Nanobody edits against a GrlR family regulatory protein

The target was a GrlR family regulatory protein from Falsirhodobacter.

Target sequence: MIEGLYHAHFSTDKDQGDGVAYLQDGKLHGGDSAMYYRGTYSVDGDRFEADLEVGCHTENTPITSITGAEVARHKISGTVDGEKVVCKAQTDQSPSVELDLVLTPIA

Starting nanobody, numbered sequentially along the chain: QVQLVESGGGLVQPRGSLRLSCAASGFSISIYFVSWYRQAPGKEREMVSTITTNGGSTNYSDSVKGRFTISRDNAKNTVYLHMNSLKPEDTAVYYCNAKAPGMNPWGQGTQVTVSS

Computed backbone of the complex, before any changes:
């Protein structure tokens, strides 16, 4: 699996969106226009796994006493398929709802 | 097809109560952080309350803390804002906003008017 910058494509059967992620040294950092993602990943053969914290980065507003990031945890499992990683993501709190994720290297 | 629809707004007297609903259609709200915002005429849009995907963590602006309660019912694909002890300064259009990685839909808003 190539380390570096990836395009992240998220989808459900009804909605989709895009972000970016940087993967290096077992660490993932990324985001989109509203959310950040950070956490760890591992690759064993063609098996990809990650554990991410996902939170808001710009919509925390004048609640100064409670501006600590509320976060969701996503568990990601997928397969390295050529240069791409094809994944599913689930929150720990709603594991029956899956979010599809495709990571594609940005050349 | 992906929509958030707010409802439950209206005219209410001071110290009254309302329940706003934010119903998601075309997608599952369960993976989204959901926030209520409001905007009064001539003022900036402000965040009112936020609830996490699991519903266990909630945040409120200081102006509404203790009076408003956000909750979610993922089985009904809906988020609620219970507003108690309403004041004329709570008069605004209330918007629902949902956030997940790469996805950030908004509703069209519902008017809340507290008579003075």
């Amino acid at each position: 699996m190539i380390e570096g910058l990836y395009h992240a494509h998220f989808s459900t059967d009804k909605d989709q969106g895009d972000g970016v992620a940087y993967l290096q040294d077992g660490k993932l950092h990324g985001g989109d226009s509203a959310m950040y993602y950070r956490g760890t990943y591992s690759v064993d053969g063609d098996r990809f796994e990650a554990d991410l914290e996902v939170g808001c980065h710009t919509e925390n507003t004048p609640i100064t006493s409670i501006t600590g990031a509320e976060v969701a945890r996503h568990k990601i499992s997928g397969t390295v398929d050529g240069e791409k990683v094809v994944c599913k993501a689930q929150t720990d709190q709603s594991p029956s709802v899956e979010l599809d994720l495709v990571l594609t290297p940005i050349a | 097809q992906v929509q958030l629809v707010e409802s439950g707004g209206g005219l209410v007297q001071p110290r009254g109560s309302l329940r706003l609903s934010c119903a998601a259609s075309g997608f599952s709200i369960s993976i989204y952080f959901v926030s209520w915002y409001r905007q009064a005429p001539g003022k900036e849009r402000e965040m009112v309350s936020t609830i996490t995907t699991n519903g266990g963590s909630t945040n409120y602006s200081d102006s509404v803390k203790g009076r408003f309660t956000i909750s979610r019912d993922n089985a009904k694909n809906t988020v609620y804002l219970h507003m108690n002890s309403l004041k004329p300064e709570d008069t605004a259009v209330y918007y629902c906003n949902a956030k997940a990685p790469g996805m950030n839909p908004w509703g069209q808003g519902t008017q809340v008017t507290v008579s003075s």

All structures and binding effects described here were computed rather than measured.

The first mutant, Gly26→Ser in the nanobody's CDR1, outperformed the starting design in silico. Glycine and serine alike only grazed the target's Lys14, although the binder's framework Val2 now packed against that lysine. Serine restricts the backbone more than glycine and may have steadied this edge of the interface, but its own contacts did not explain the gain. This mutant became the reference, the design to beat.

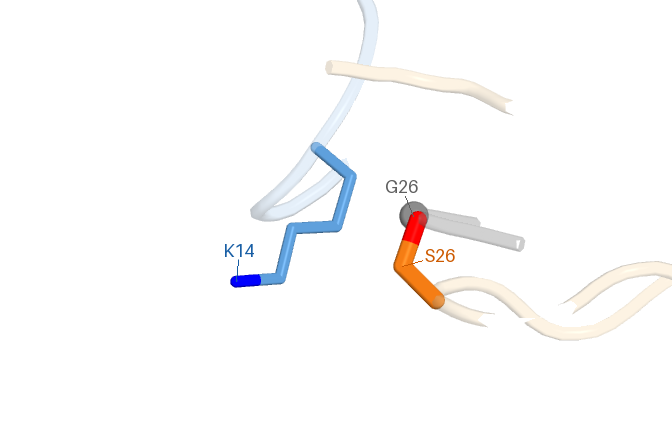
Gly26→Ser beside the target's Lys14, with the old side chain in gray, the new one in orange and target residues in blue. These views use one predicted model apiece and draw its polar contacts as dashes; some don't hold up in repeat predictions, and the text doesn't count them.

With Thr53→Asp in CDR2, the nanobody was more likely to bind, by the model. Threonine had brushed the target's Ala72 and Gln93, and aspartate added only a light touch on Thr91. Elsewhere, binder Tyr37 hydrogen-bonded to target Glu59, and binder Asn59 gained packing and a hydrogen bond with target Glu70, while binder Ser28 left target Val97. The benefit was probably indirect, and the edit was carried forward.

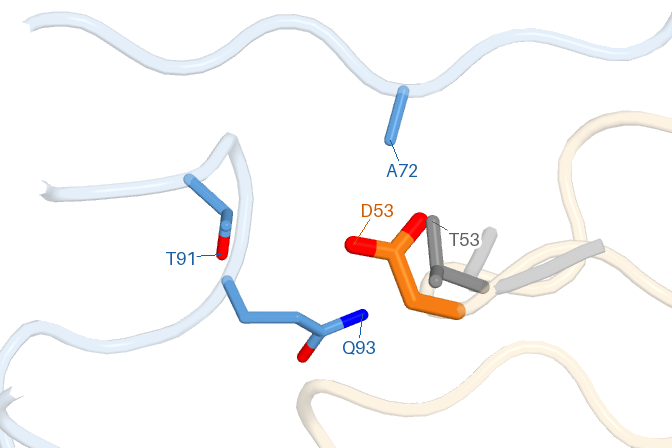
Thr53→Asp with the target's Ala72, Thr91 and Gln93.

Gly56→Asp, also in CDR2, performed about the same as the reference in silico. Neither residue made a lasting contact with the target, so the carboxylate presumably sat in solvent. Binder Met47 moved from target Thr61 to Asn60, and binder Asn59 lost its hold on Glu70, at no evident net cost. The reference was unchanged.

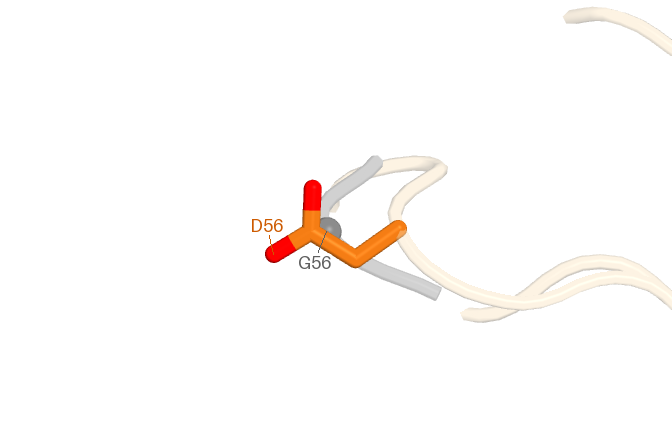
Gly56→Asp, with no target residue close enough to be drawn.

Gly102→Ser in CDR3 left the nanobody far less likely to bind, by the model. The glycine had made a backbone hydrogen bond to the target's Asp32, whereas the mutant could not be placed reliably on the target. Such a close backbone approach may leave no room for a side chain, or may need a conformation that only glycine adopts easily.

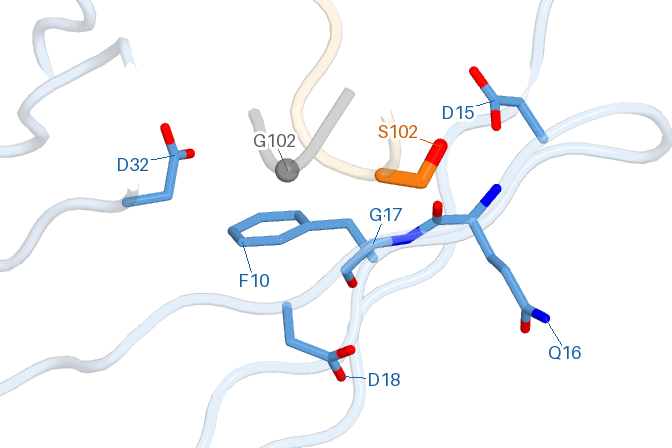
Gly102→Ser laid onto the earlier design's pose, with the target's Phe10, Asp15 to Asp18, and Asp32.

The CDR1 mutant Phe33→Val underperformed badly in silico. The phenylalanine had lain across the target's Met35, Cys56, Glu70, Val71 and Ala72, and with valine no dependable binding mode emerged. Valine is hydrophobic too, but short and branched, so this largely nonpolar patch seemed to need the reach and broad face of a ring.

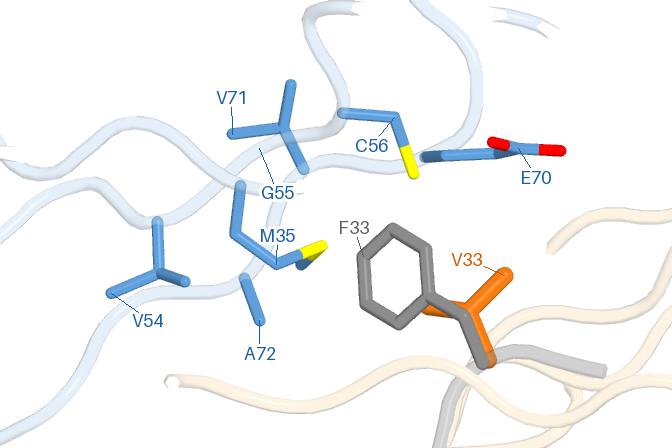
Phe33→Val with the target's Met35, Val54 to Cys56, and Glu70 to Ala72.

Next door, Tyr32→Asp was much less likely to bind, by the model. The tyrosine had hydrogen-bonded to the target's Asp15. Aspartate instead packed against Ala72 and hydrogen-bonded to His74, and the nanobody shifted on the target. Three binder contacts went with the move: Val2 with Lys14, Ile31 with Val97, and Phe33 with Ala72. A short acid is a poor partner for Asp15, and its new hydrogen bond apparently could not make up for the losses.

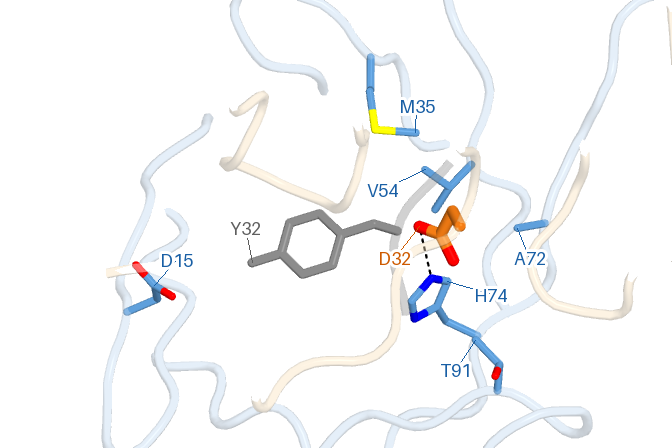
Tyr32→Asp with the target's Asp15, Met35, Val54, Ala72, His74 and Thr91.

Gly102→Glu fell far below the reference in silico. As with serine, there was no trustworthy complex in which to find the glycine's backbone bond to target Asp32. Glutamate would bring negative charge toward Asp15, Asp18 and Asp32, but the small, neutral serine had fared very poorly too, so the simpler inference was that this position needed glycine itself.

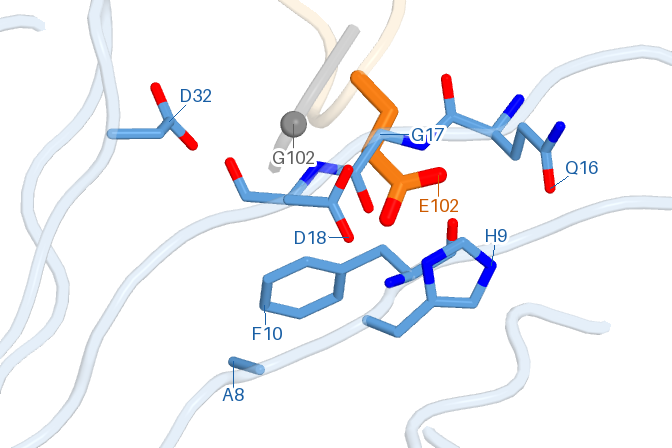
Gly102→Glu laid onto the earlier design's pose, with the target's Ala8 to Phe10, Gln16 to Asp18, and Asp32.

By the model, Tyr32→Phe made binding far less likely. The edit kept the ring and removed only the hydroxyl, the natural donor for the hydrogen bond to target Asp15, yet the nanobody no longer found a well-defined position. Together with the aspartate mutant, this suggested that the site wanted a hydrogen-bond donor held out at the length of a tyrosine.

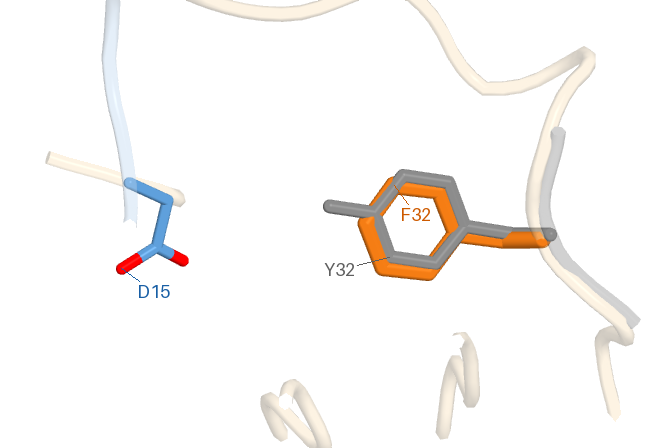
Tyr32→Phe with the target's Asp15.

Asn54→His in CDR2 underperformed by a wide margin in silico. Asparagine had rested against the target's Gln93, and the histidine mutant gave no reliable complex. The bulkier imidazole may have crowded that target loop or disturbed the CDR2 turn, though one modest contact hardly accounted for so large an effect.

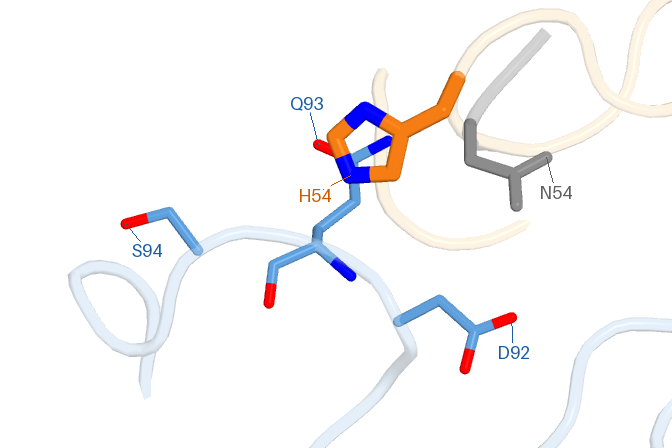
Asn54→His laid onto the earlier design's pose, with the target's Asp92, Gln93 and Ser94.

The CDR3 mutant Met103→Tyr was far less likely to bind than the reference, by the model. Methionine had packed along the target's Asp15 and Gln16, while tyrosine left the placement of the nanobody uncertain. A flexible chain can follow the surface of a strand, and a wide, rigid ring probably could not fit so close to the backbone contact made by binder Gly102.

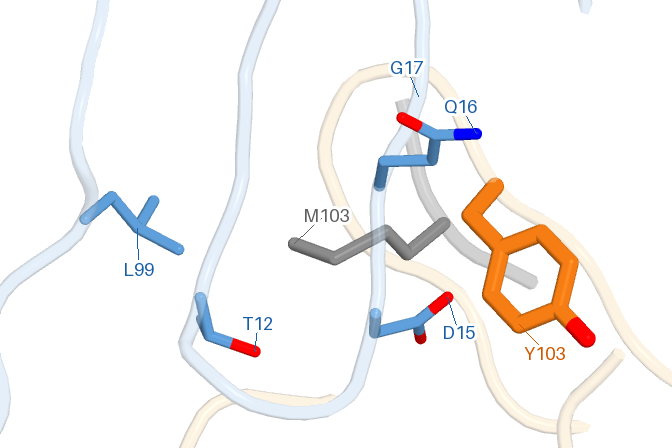
Met103→Tyr with the target's Thr12, Asp15, Gln16, Gly17 and Leu99.

Pro101→Phe, in the same loop, underperformed in silico. Proline had sat against the target's Phe10, Tyr37, Val54 and His74. Phenylalanine kept all of these and reached Leu99, while binder Phe33 gained target Gly55 and binder Asp53 hydrogen-bonded to His74. The added contacts therefore did not explain the result. Proline may have mattered for holding CDR3 in shape, or the larger ring may have strained the fit.

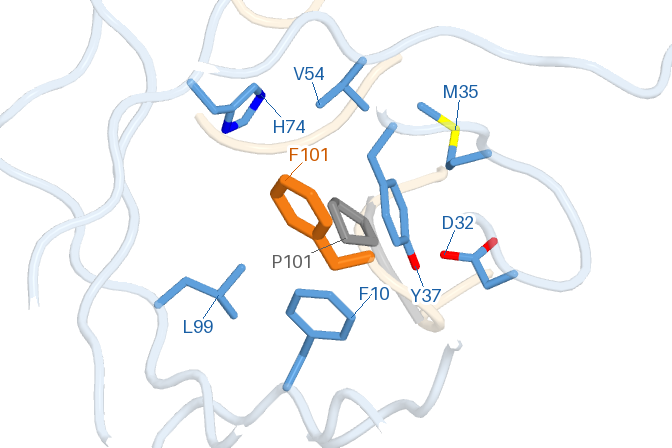
Pro101→Phe with the target's Phe10, Asp32, Met35, Tyr37, Val54, His74 and Leu99.

Trimming CDR2 with Thr52→Ser made the nanobody less likely to bind, by the model. Threonine had packed against the target's Glu70, but serine kept no consistent contact, and binder Asn59 also stopped packing on Glu70. Since the two residues differ by a methyl group, that small piece of nonpolar surface probably helped seat the loop.

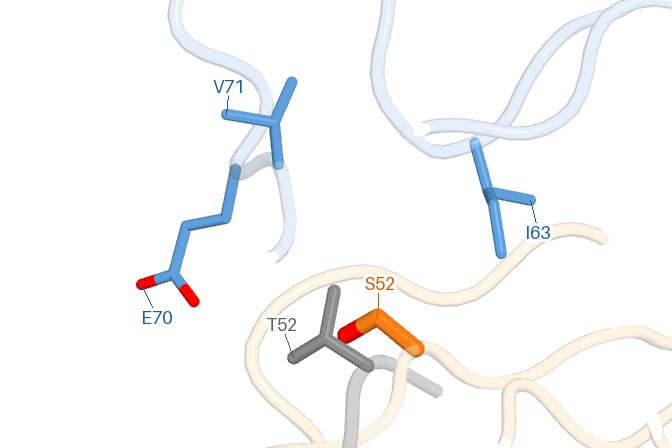
Thr52→Ser with the target's Ile63, Glu70 and Val71.

Ser57→Gly in CDR2 outperformed the reference in silico. Serine had only skimmed the target's Glu70, whereas glycine lay lightly against Ile63, Thr64, Ser65 and Ala69. Binder Phe33 and Thr52 both gained packing on Ile63, and Phe33 also reached Gly55. In exchange, Phe33 and Asn59 gave up their packing and hydrogen bond, respectively, with target Glu70, and binder Met47 left Thr61. Removing the side chain seemed to let the target's Ile63 loop settle against the nanobody and bury a hydrophobic residue. This mutant became the reference.

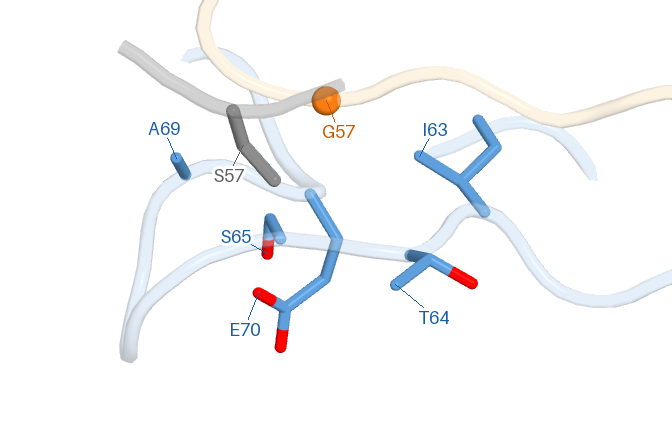
Ser57→Gly with the target's Ile63, Thr64, Ser65, Ala69 and Glu70.

On this background, Gly56→Asp was about as likely to bind as the reference, by the model. The glycine now grazed target Thr64, Ser65, Ile66 and Ala69. Aspartate made a backbone hydrogen bond to Ser65, while binder Phe33 lost its packing on Gly55. The position again tolerated the acid without profiting from it, and the edit was not kept.

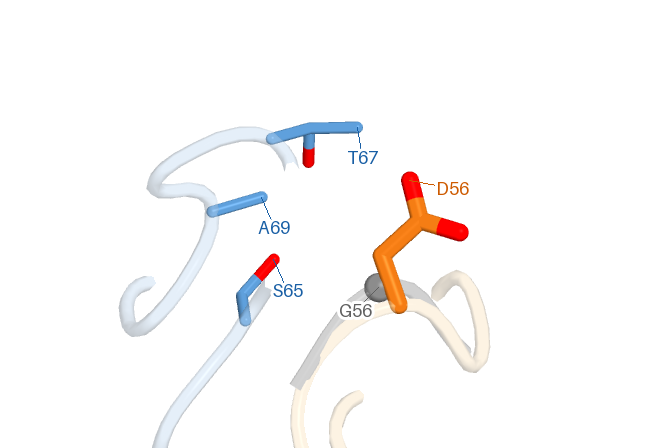
Gly56→Asp with the target's Ser65, Thr67 and Ala69.

Ser35→Leu, at the end of CDR1, underperformed in silico. Serine had hydrogen-bonded to the target's Glu59, which leucine could only pack against. Binder Thr50 lost its own hydrogen bond to Glu59, and Phe33 and Thr52 came off Ile63. There were gains, with binder Phe33 on Glu70, binder Tyr37 on Glu59 and a backbone bond between Gly57 and target Ala69, but they apparently did not repay depriving a carboxylate of its polar partners.

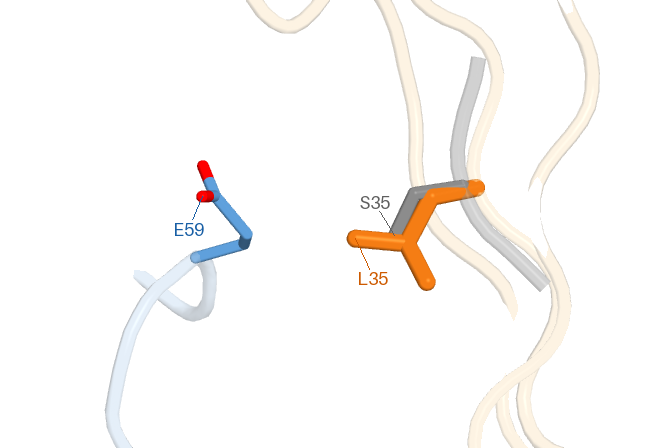
Ser35→Leu with the target's Glu59.

With Met103→Arg, binding was less likely, by the model. Methionine in this reference touched the target's Thr12, Asp15 and Gln16. Arginine packed on Asp15 and Leu99 but formed no salt bridge, despite the nearby acid. Binder Phe27 also left target Lys14, while Thr52 gained a hydrogen bond to the backbone of Ala69. The site seemed to use this side chain for packing, with little to offer a long, charged one.

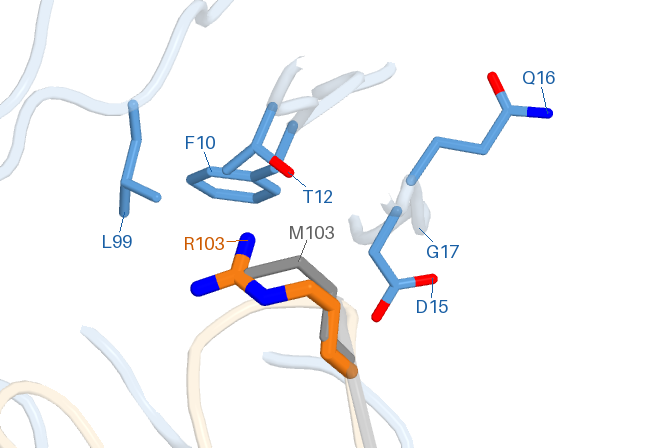
Met103→Arg with the target's Phe10, Thr12, Asp15, Gln16, Gly17 and Leu99.

The CDR2 mutant Asn59→Tyr underperformed the reference in silico. Asparagine had hydrogen-bonded to the backbone of target Thr61 and packed against Thr61 and Ile63, and tyrosine kept only Ile63. The target's Glu59 also lost its hydrogen bond from binder Thr50 and its salt bridge with binder Lys99. The small amide probably pinned the target loop in a way that kept Glu59 within reach of both.

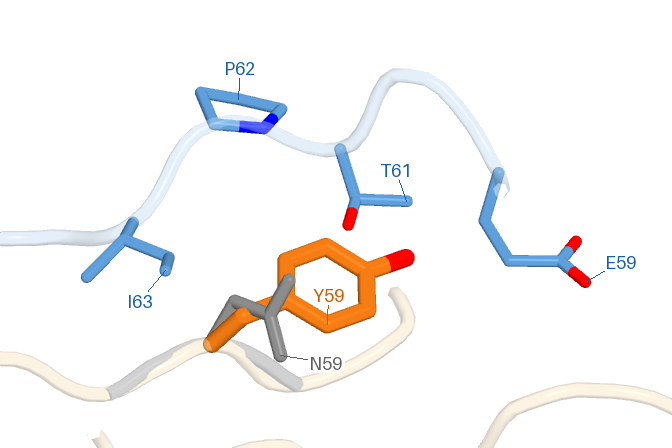
Asn59→Tyr with the target's Glu59, Thr61, Pro62 and Ile63.

Met103→Leu made the nanobody more likely to bind, by the model. Leucine kept methionine's packing on the target's Asp15 and Gln16 but not on Thr12. Binder Ser28 regained target Val97, and Phe27 left Lys14, as it had with arginine. The contacts alone gave no clear reason for the gain, but set beside tyrosine and arginine, the result suggested a preference for a compact aliphatic side chain. The edit was kept.

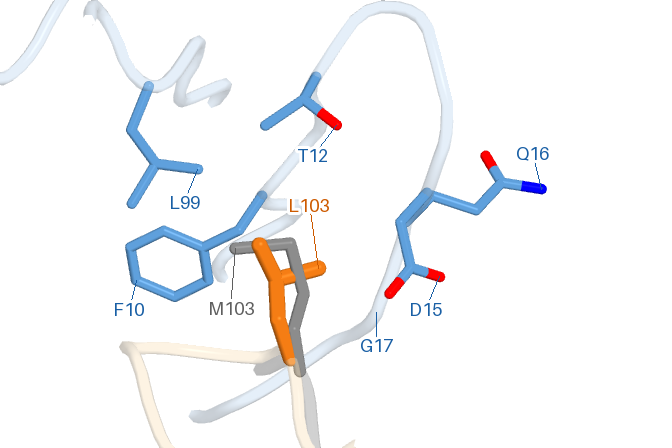
Met103→Leu with the target's Phe10, Thr12, Asp15, Gln16, Gly17 and Leu99.

That mutant was the best design overall, carrying Gly26→Ser, Thr53→Asp, Ser57→Gly and Met103→Leu. It far outperformed the starting nanobody in silico, and its interface was predicted with confidence.

Final sequence: QVQLVESGGGLVQPRGSLRLSCAASSFSISIYFVSWYRQAPGKEREMVSTITDNGGGTNYSDSVKGRFTISRDNAKNTVYLHMNSLKPEDTAVYYCNAKAPGLNPWGQGTQVTVSS

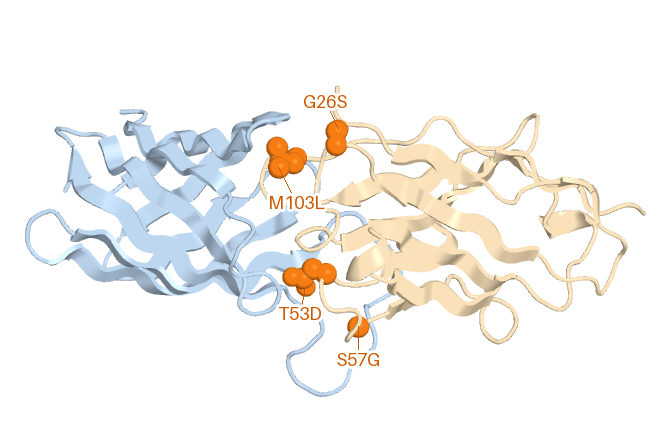
The final complex, with the target in pale blue, the binder in pale orange and the side chains that differ from the start as orange spheres.

For this target, the predictions favored a hydrophobic core built on two binder residues: the ring of Phe33 against target Met35, Cys56, Ile63, Val71 and Ala72, and Pro101 against target Phe10, Tyr37, Val54 and His74. They favored glycine at binder position 102, with its backbone bonded to Asp32, and leucine at 103 along Asp15 and Gln16. Binder position 32 did best as tyrosine, although its early hydrogen bond to Asp15 was not among the final design's main contacts.

The target's Glu59 was best served by polar partners, namely the hydroxyls of binder Ser35 and Thr50 and the charge of Lys99. In CDR2, the model preferred threonine at 52, asparagine at 54 and 59, and glycine at 57 beside the target's Ile63 loop. Ser26 and Asp53 seemed to help indirectly, and position 56 accepted glycine or aspartate. The predictions argued against a side chain at binder position 102, larger rings at 54, 59, 101 or 103, arginine at 103, a hydrophobic residue at 35, and trimming the side chains at 32, 33 or 52.